Let's begin with the surface that the binder covered. The target was an alpha/beta hydrolase fold protein from Actinomycetes, and the site was a largely hydrophobic beta strand flanked by helices and loops. A 72-residue minibinder laid its own first strand alongside it, backbone to backbone.

The target sequence: MRHPGRIHTLIAHEPVAPRLLPAAERARHEHELADLRRLYARSGLAAALPEIARVLGIDTSGRDAEPGLTPQPINGLRRANFDHFIRHDVTAVLEDTLDAAALAATPTRIVPAVGRTTPKGVFDRRCAYALADALGTDVVELPGGHNGNTSHPSAYAAVLRDLLATHVHAAQP

The starting binder, our first parent sequence: MPNIIAVVELPDSELEEALKTDDRLRDLVRAIREGDIILLVRDPEAGTVRVVDPRSGGRVFRFDEFARALLR

Co-folded model of the target and the binder:
Amino acid sequence: MRHPGRIHTLIAHEPVAPRLLPAAERARHEHELADLRRLYARSGLAAALPEIARVLGIDTSGRDAEPGLTPQPINGLRRANFDHFIRHDVTAVLEDTLDAAALAATPTRIVPAVGRTTPKGVFDRRCAYALADALGTDVVELPGGHNGNTSHPSAYAAVLRDLLATHVHAAQP
Amino acid sequence: MPNIIAVVELPDSELEEALKTDDRLRDLVRAIREGDIILLVRDPEAGTVRVVDPRSGGRVFRFDEFARALLR
Repeated sequence: MRHPGRIHTLIAHEPVAPRLLPAAERARHEHELADLRRLYARSGLAAALPEIARVLGIDTSGRDAEPGLTPQPINGLRRANFDHFIRHDVTAVLEDTLDAAALAATPTRIVPAVGRTTPKGVFDRRCAYALADALGTDVVELPGGHNGNTSHPSAYAAVLRDLLATHVHAAQP
Repeated sequence: MPNIIAVVELPDSELEEALKTDDRLRDLVRAIREGDIILLVRDPEAGTVRVVDPRSGGRVFRFDEFARALLR
């Protein structure tokens, strides 16, 4: 926290970390992610997008949002982010050997988080709780679902301010 | 696709130079380009928060509204 560039806090909102789950559940979701990669290879990004949303529990209806928001349709930049997720992040997740004990040893404050409206059976929501158990911390609830930073920007920012204020000695200018 | 919010503490007056010269911070900015990561820079003395633009050509949905809410 005294050196430039050091991560002081890392908020992990529904992290895709199936290796934190019990063995059968982990295996099921690792196969599910591998299936997404195969679907992408076979049929391209447009075919994979609905399945990504289903697997990660992403609300595509737009009904769970703060009133008065400017609509934000999926654009080319967001499509590129999903493309990167399938091509690179899924492989990194499937090959990940990171030990939760090593994360607990870092000076970084790691805050596992979930979306209030993310369905409870969604595996990335469950990964946040598994991470919290491994770290010995609580899970923070954020407004909205998996995309709460875009669906509930004002409320999401307010919770983040509260989290950061309580961690940094509560001194406010 | 993880929603990662990384927070770095750095005085506001040092941010521009650190973005040019600090290898750790430059690595975080590169990571934004490859994922759905939000990078916040907090000045612990002033209590202000700045949002680093995650990438030329890349965006988080509602990023501008979210960023403005954090800067208040």

Each effect I describe rests on a model's scoring of a predicted interface, so structures and outcomes alike were computed, not measured.

## Trial 1

With L25S + G57A + R62A, predicted binding was reduced. Binder L25, in helix 2, had only grazed target G5, and serine lost that touch. The two edits in strand 4 made no lasting target contact before or after. The binder shifted, bringing its R59 against target N81 and H84 and taking its D22 off target P4. We couldn't assign the loss to any one edit.

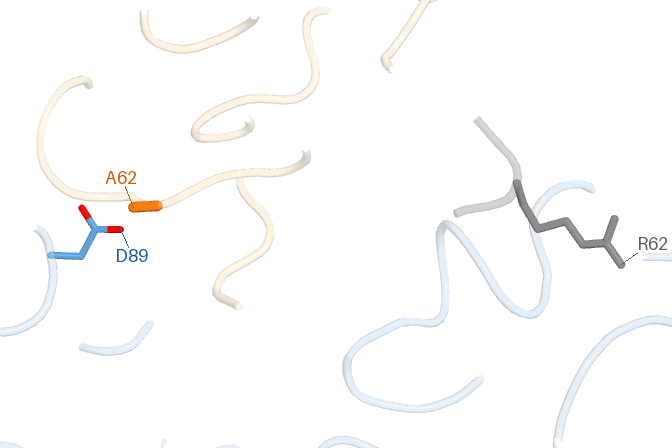
R62A near target D89, with the old binder laid onto the new pose, the old side chain gray, the new one orange and the target blue. Only one of the repeated predictions is pictured each time, with dashes for its possible hydrogen bonds; some don't hold up in repeat predictions, and the text doesn't count them.

## Trial 2

L10A + R42Q + F61E underperformed badly in silico. Binder L10, in strand 1, had rested on target P4, and binder R42, in strand 2, on target V168, while F61 in strand 4 had no regular target partner. The variant could not be placed reliably. Trimming a hydrophobic contact may have hurt, as may replacing an aromatic ring with a charge.

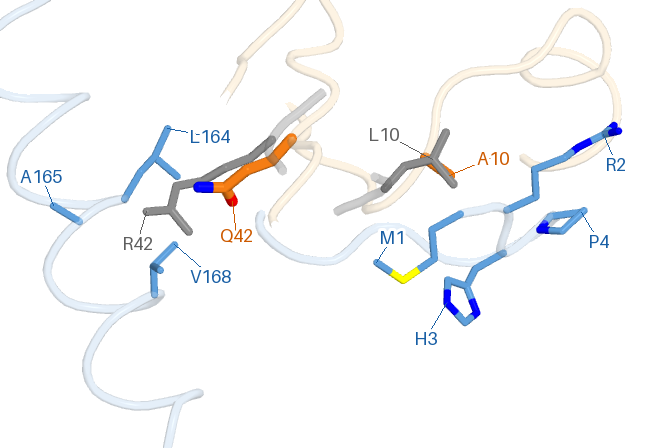
R42Q and L10A, with target residues including P4, L164 and V168.

## Trial 3

E9G alone was far inferior by the score. Binder E9, in strand 1, had lain against target H8, and with glycine no convincing complex emerged. Glycine removes the side chain and loosens the backbone, and either could have unsettled the pairing strand.

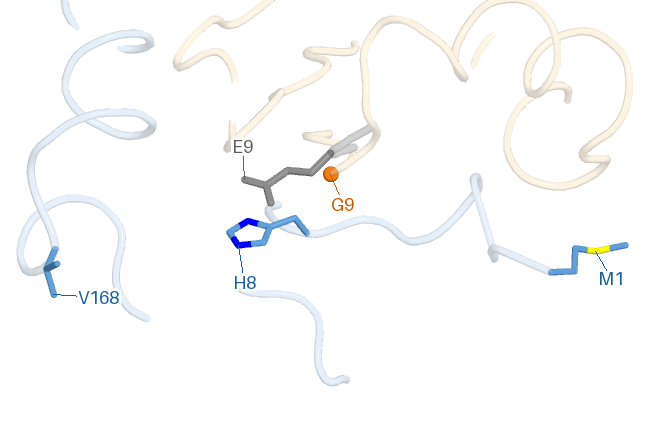
E9G beside target M1, H8 and V168.

## Trial 4

L25E sharply reduced predicted binding. This helix 2 leucine had just brushed target G5, which seems too little to explain the loss, and the variant's placement was uncertain. Perhaps leucine supported the binder's own fold, which would also fit the setback when serine was among the edits.

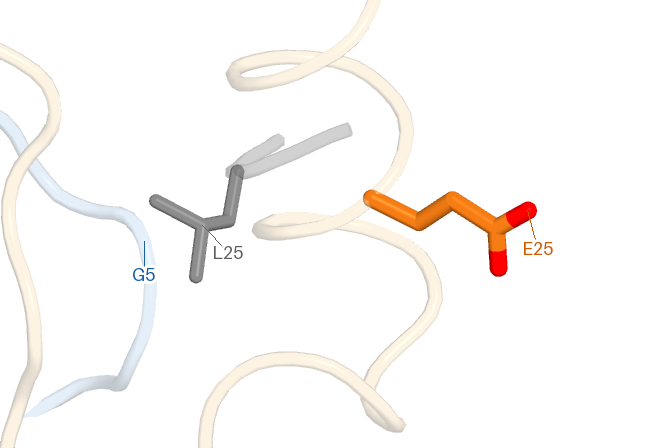
L25E near target G5, with the variant laid onto the earlier design's pose.

## Trial 5

M1Y + E9T + G58T fell far below the parent sequence in silico. Binder M1 had nestled against target F82 and F85, a good setting for a flexible, nonpolar side chain. Binder E9 had met target H8, while G58 in strand 4 had no persistent contact. Tyrosine may have fitted poorly, but with combined edits and no dependable structure, that remained a guess.

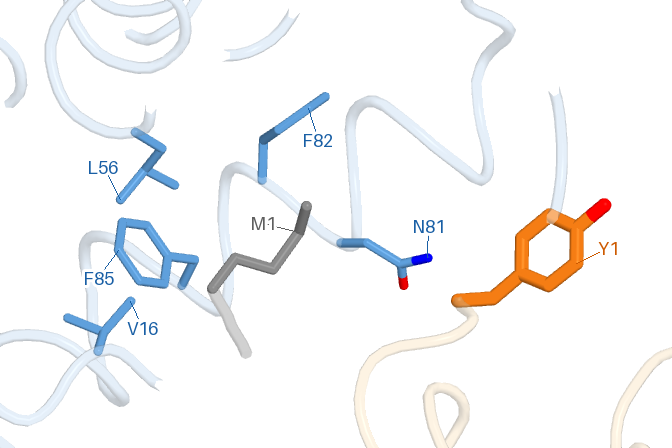
M1Y among target V16, L56, N81, F82 and F85, with the variant laid onto the earlier design's pose.

## Trial 6

For V7N, predicted binding was greatly reduced. Binder V7, in strand 1, had made backbone hydrogen bonds with target H8 and T9 and leaned on target T9 and L164. The variant gave no trustworthy arrangement. Valine favors strands and suits a leucine neighbor, so polar asparagine probably weakened both pairing and packing.

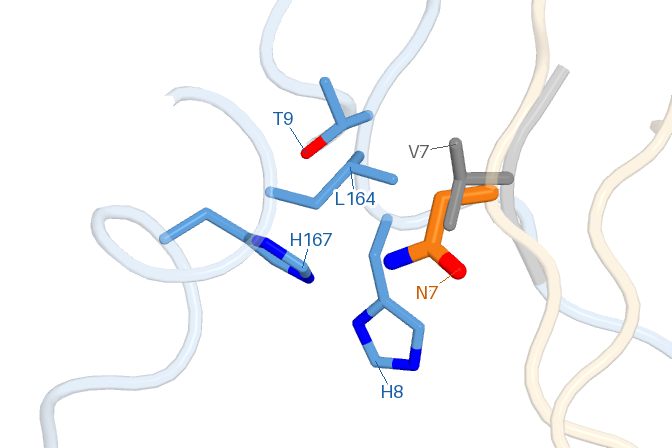
V7N with target H8, T9, L164 and H167.

## Trial 7

I5V + E9D + R62Y was inferior by the score. Binder I5, in strand 1, had paired with the backbone of target I11 and tucked against target I11, Y156 and L160. Valine offered that hydrophobic patch less bulk, and aspartate shortened the side chain facing target H8. Binder R62 had held no target contact. The new complex was too uncertain to show which edit mattered.

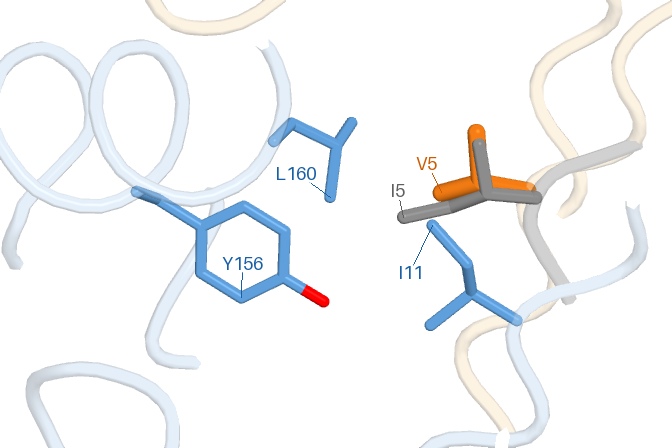
I5V facing target I11, Y156 and L160.

## Trial 8

F66L improved predicted binding, and this variant became the parent sequence. Neither residue at this helix 3 position engaged the target consistently. Elsewhere, binder N3 gained a contact with target H146. The effect may have been indirect, since local contacts didn't explain it.

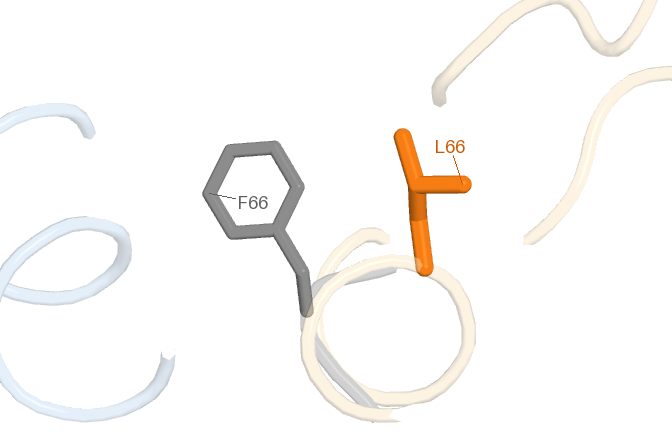
F66L, with the old binder laid onto the new pose and no target residue close enough to draw.

## Trial 9

L40F underperformed the new parent sequence by a wide margin in silico. Binder L40, in strand 2, had lightly touched target L160 and L164. You might expect a bigger hydrophobic group to fill that gap, but the variant found no reliable placement. The rigid ring may have crowded the interface or the binder's core.

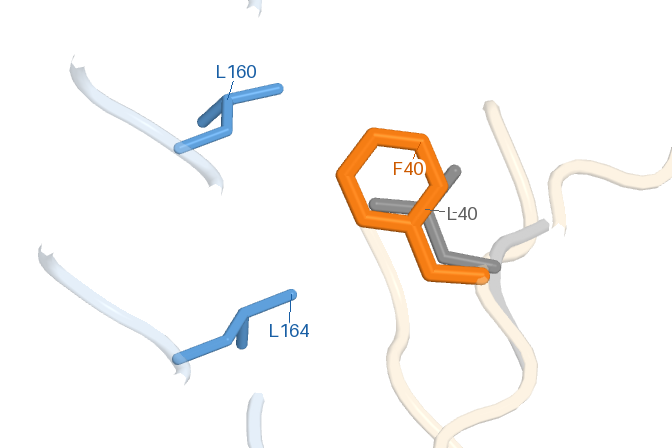
L40F next to target L160 and L164.

## Trial 10

With L28Q, predicted binding went down. Binder L28, in helix 2, had sat against target I7. Glutamine kept that contact, reached target G5 and hydrogen-bonded to its backbone. Binder V8 also gained target I7, but binder N3 and R42 lost target H146 and V168, respectively. The new bond apparently didn't repay those losses or the cost of putting an amide beside a nonpolar residue.

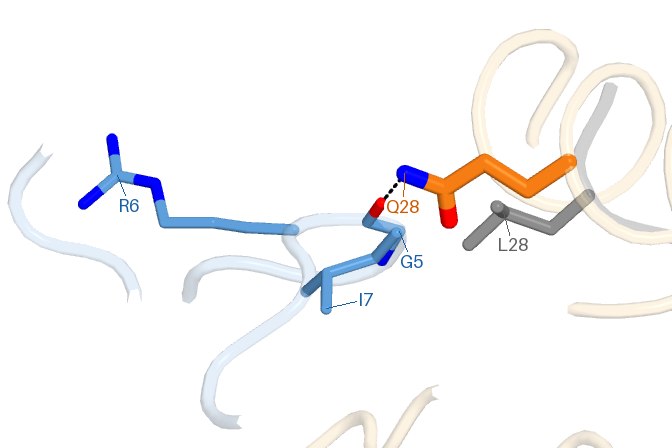
L28Q alongside target G5, R6 and I7.

## Trial 11

By the score, I38L was inferior to the parent sequence. Binder I38, in strand 2, had skimmed target N149. Leucine lost that touch, and binder N3 came away from target H146. The two side chains are the same size, so isoleucine's branching near the backbone may have suited the strand better.

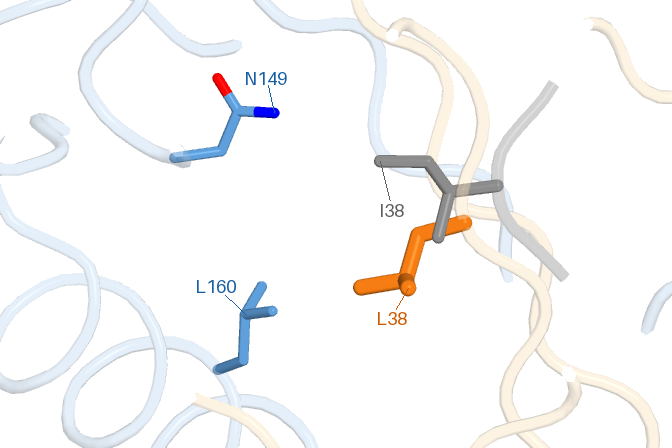
I38L with target N149 and L160.

## Trial 12

E9Q underperformed in silico. In this parent sequence, binder E9 formed a salt bridge with target R2 while lying against target H8. Neutral glutamine kept only the H8 contact. Binder N3 also lost target H146, and binder L10 and D22 lost target P4. Since glutamine is close to glutamate in shape, the charge probably mattered.

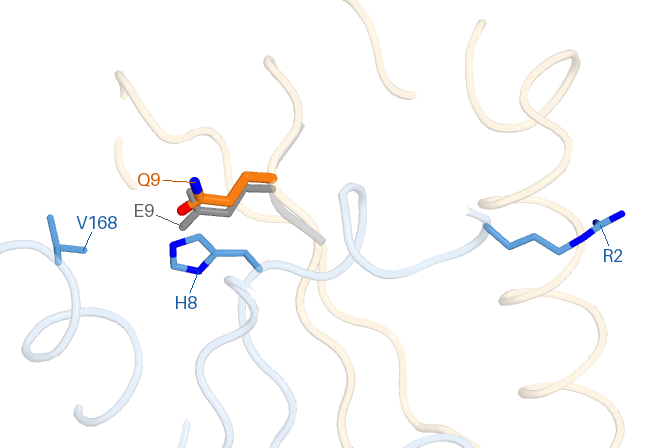
E9Q near target R2, H8 and V168.

## Trial 13

I32G + D36G + L66F was superior by the score and became the parent sequence, undoing the earlier F66L. Binder D36, in a loop, gave up a hydrogen bond to target H84. Positions 32 and 66, in helices 2 and 3, had no stable target contact before or after. The binder repositioned, and its M1 lost target L56. Those losses didn't explain the gain. The glycines may have let the binder settle differently, but neither was tested alone.

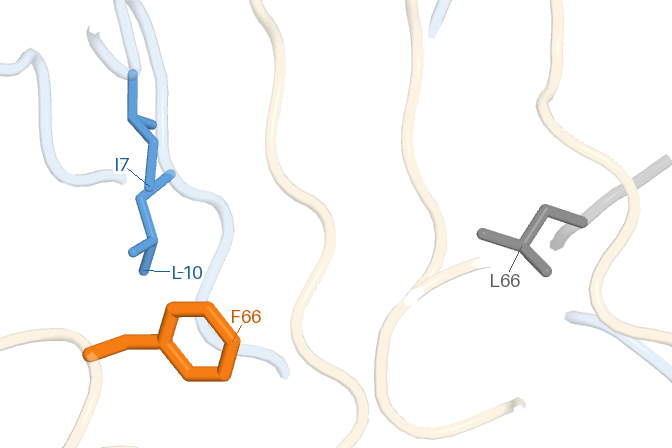
L66F with target I7 and L10, the old binder laid onto the new pose.

## Trial 14

After P2L, predicted binding was reduced. Binder P2, in the loop before strand 1, had rested against target V16. Leucine held no such contact, and the binder moved. Proline's restricted backbone may have helped position this end of the chain.

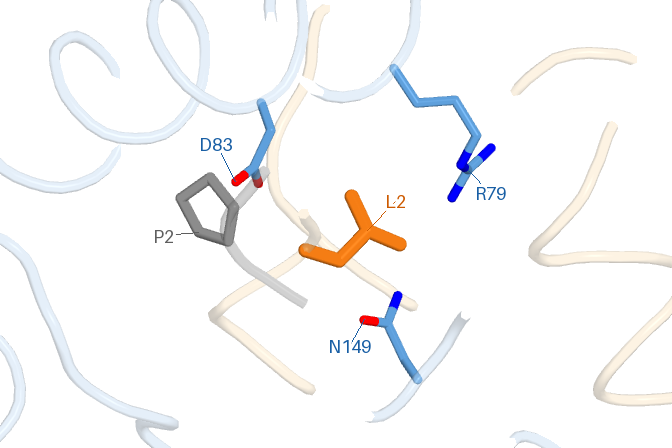
P2L with target R79, D83 and N149, the old binder laid onto the new pose.

## Trial 15

I4M outperformed the parent sequence in silico and was kept. In strand 1, methionine met target L10 and A12, just as isoleucine had. The binder shifted, however: its R33 and E34 gained backbone hydrogen bonds to target N81, and its I38 settled against target N149. The longer, more flexible side chain may have preserved the hydrophobic contact while allowing that movement.

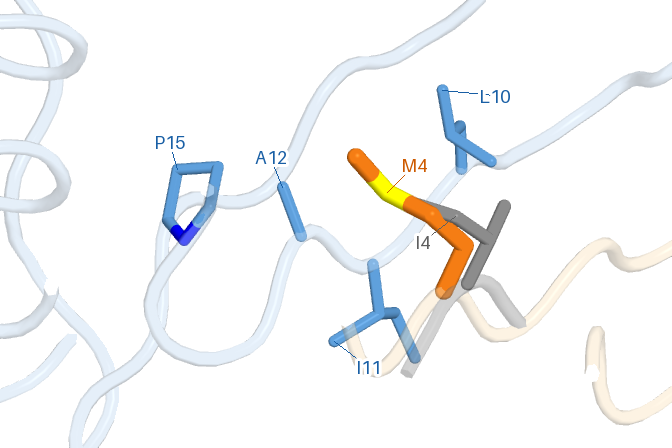
I4M beside target L10, I11, A12 and P15.

## What the predictions favored

The best design overall carried I4M + I32G + D36G and was far superior to the start by the score, with a confidently predicted interface.

Its sequence: MPNMIAVVELPDSELEEALKTDDRLRDLVRAGREGGIILLVRDPEAGTVRVVDPRSGGRVFRFDEFARALLR

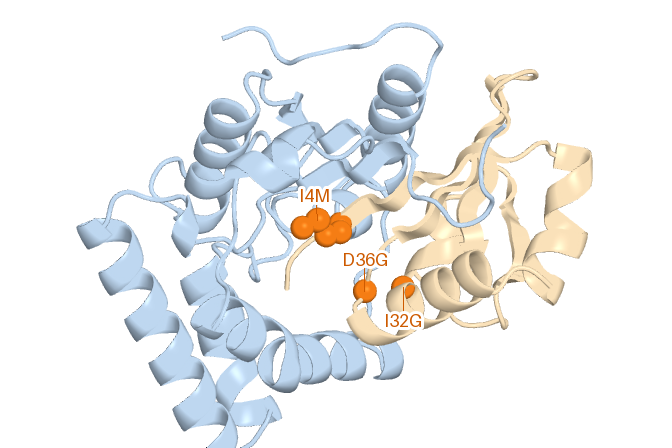
The whole final complex, with the target pale blue, the binder pale orange and the side chains that differ from the start as orange spheres.

So what did this target want? The predictions favored a binder strand whose positions 3, 5 and 7 paired with the target backbone between H8 and H13. Its preferred side chains were hydrophobic at the center: methionine at 4 against target L10 and A12, isoleucine at 5 against target I11 and Y156, and valine at 7 against target L164. At position 9, glutamate fared best.

Around that strand, the favored binder kept M1 and P2 against target F85, leucine at 25, 28 and 40, and isoleucine at 38, with glycines at 32 and 36. In the final model, binder F63 and F66 also covered the target helix around A157 and L160, although no trial isolated a benefit from either ring.

The predictions argued against glycine or asparagine at the strand 1 positions where they were tried, polar replacements for L25 and L28 in the binder's helix 2, a bulky ring at 40, and giving up the proline at 2 or the charge at 9.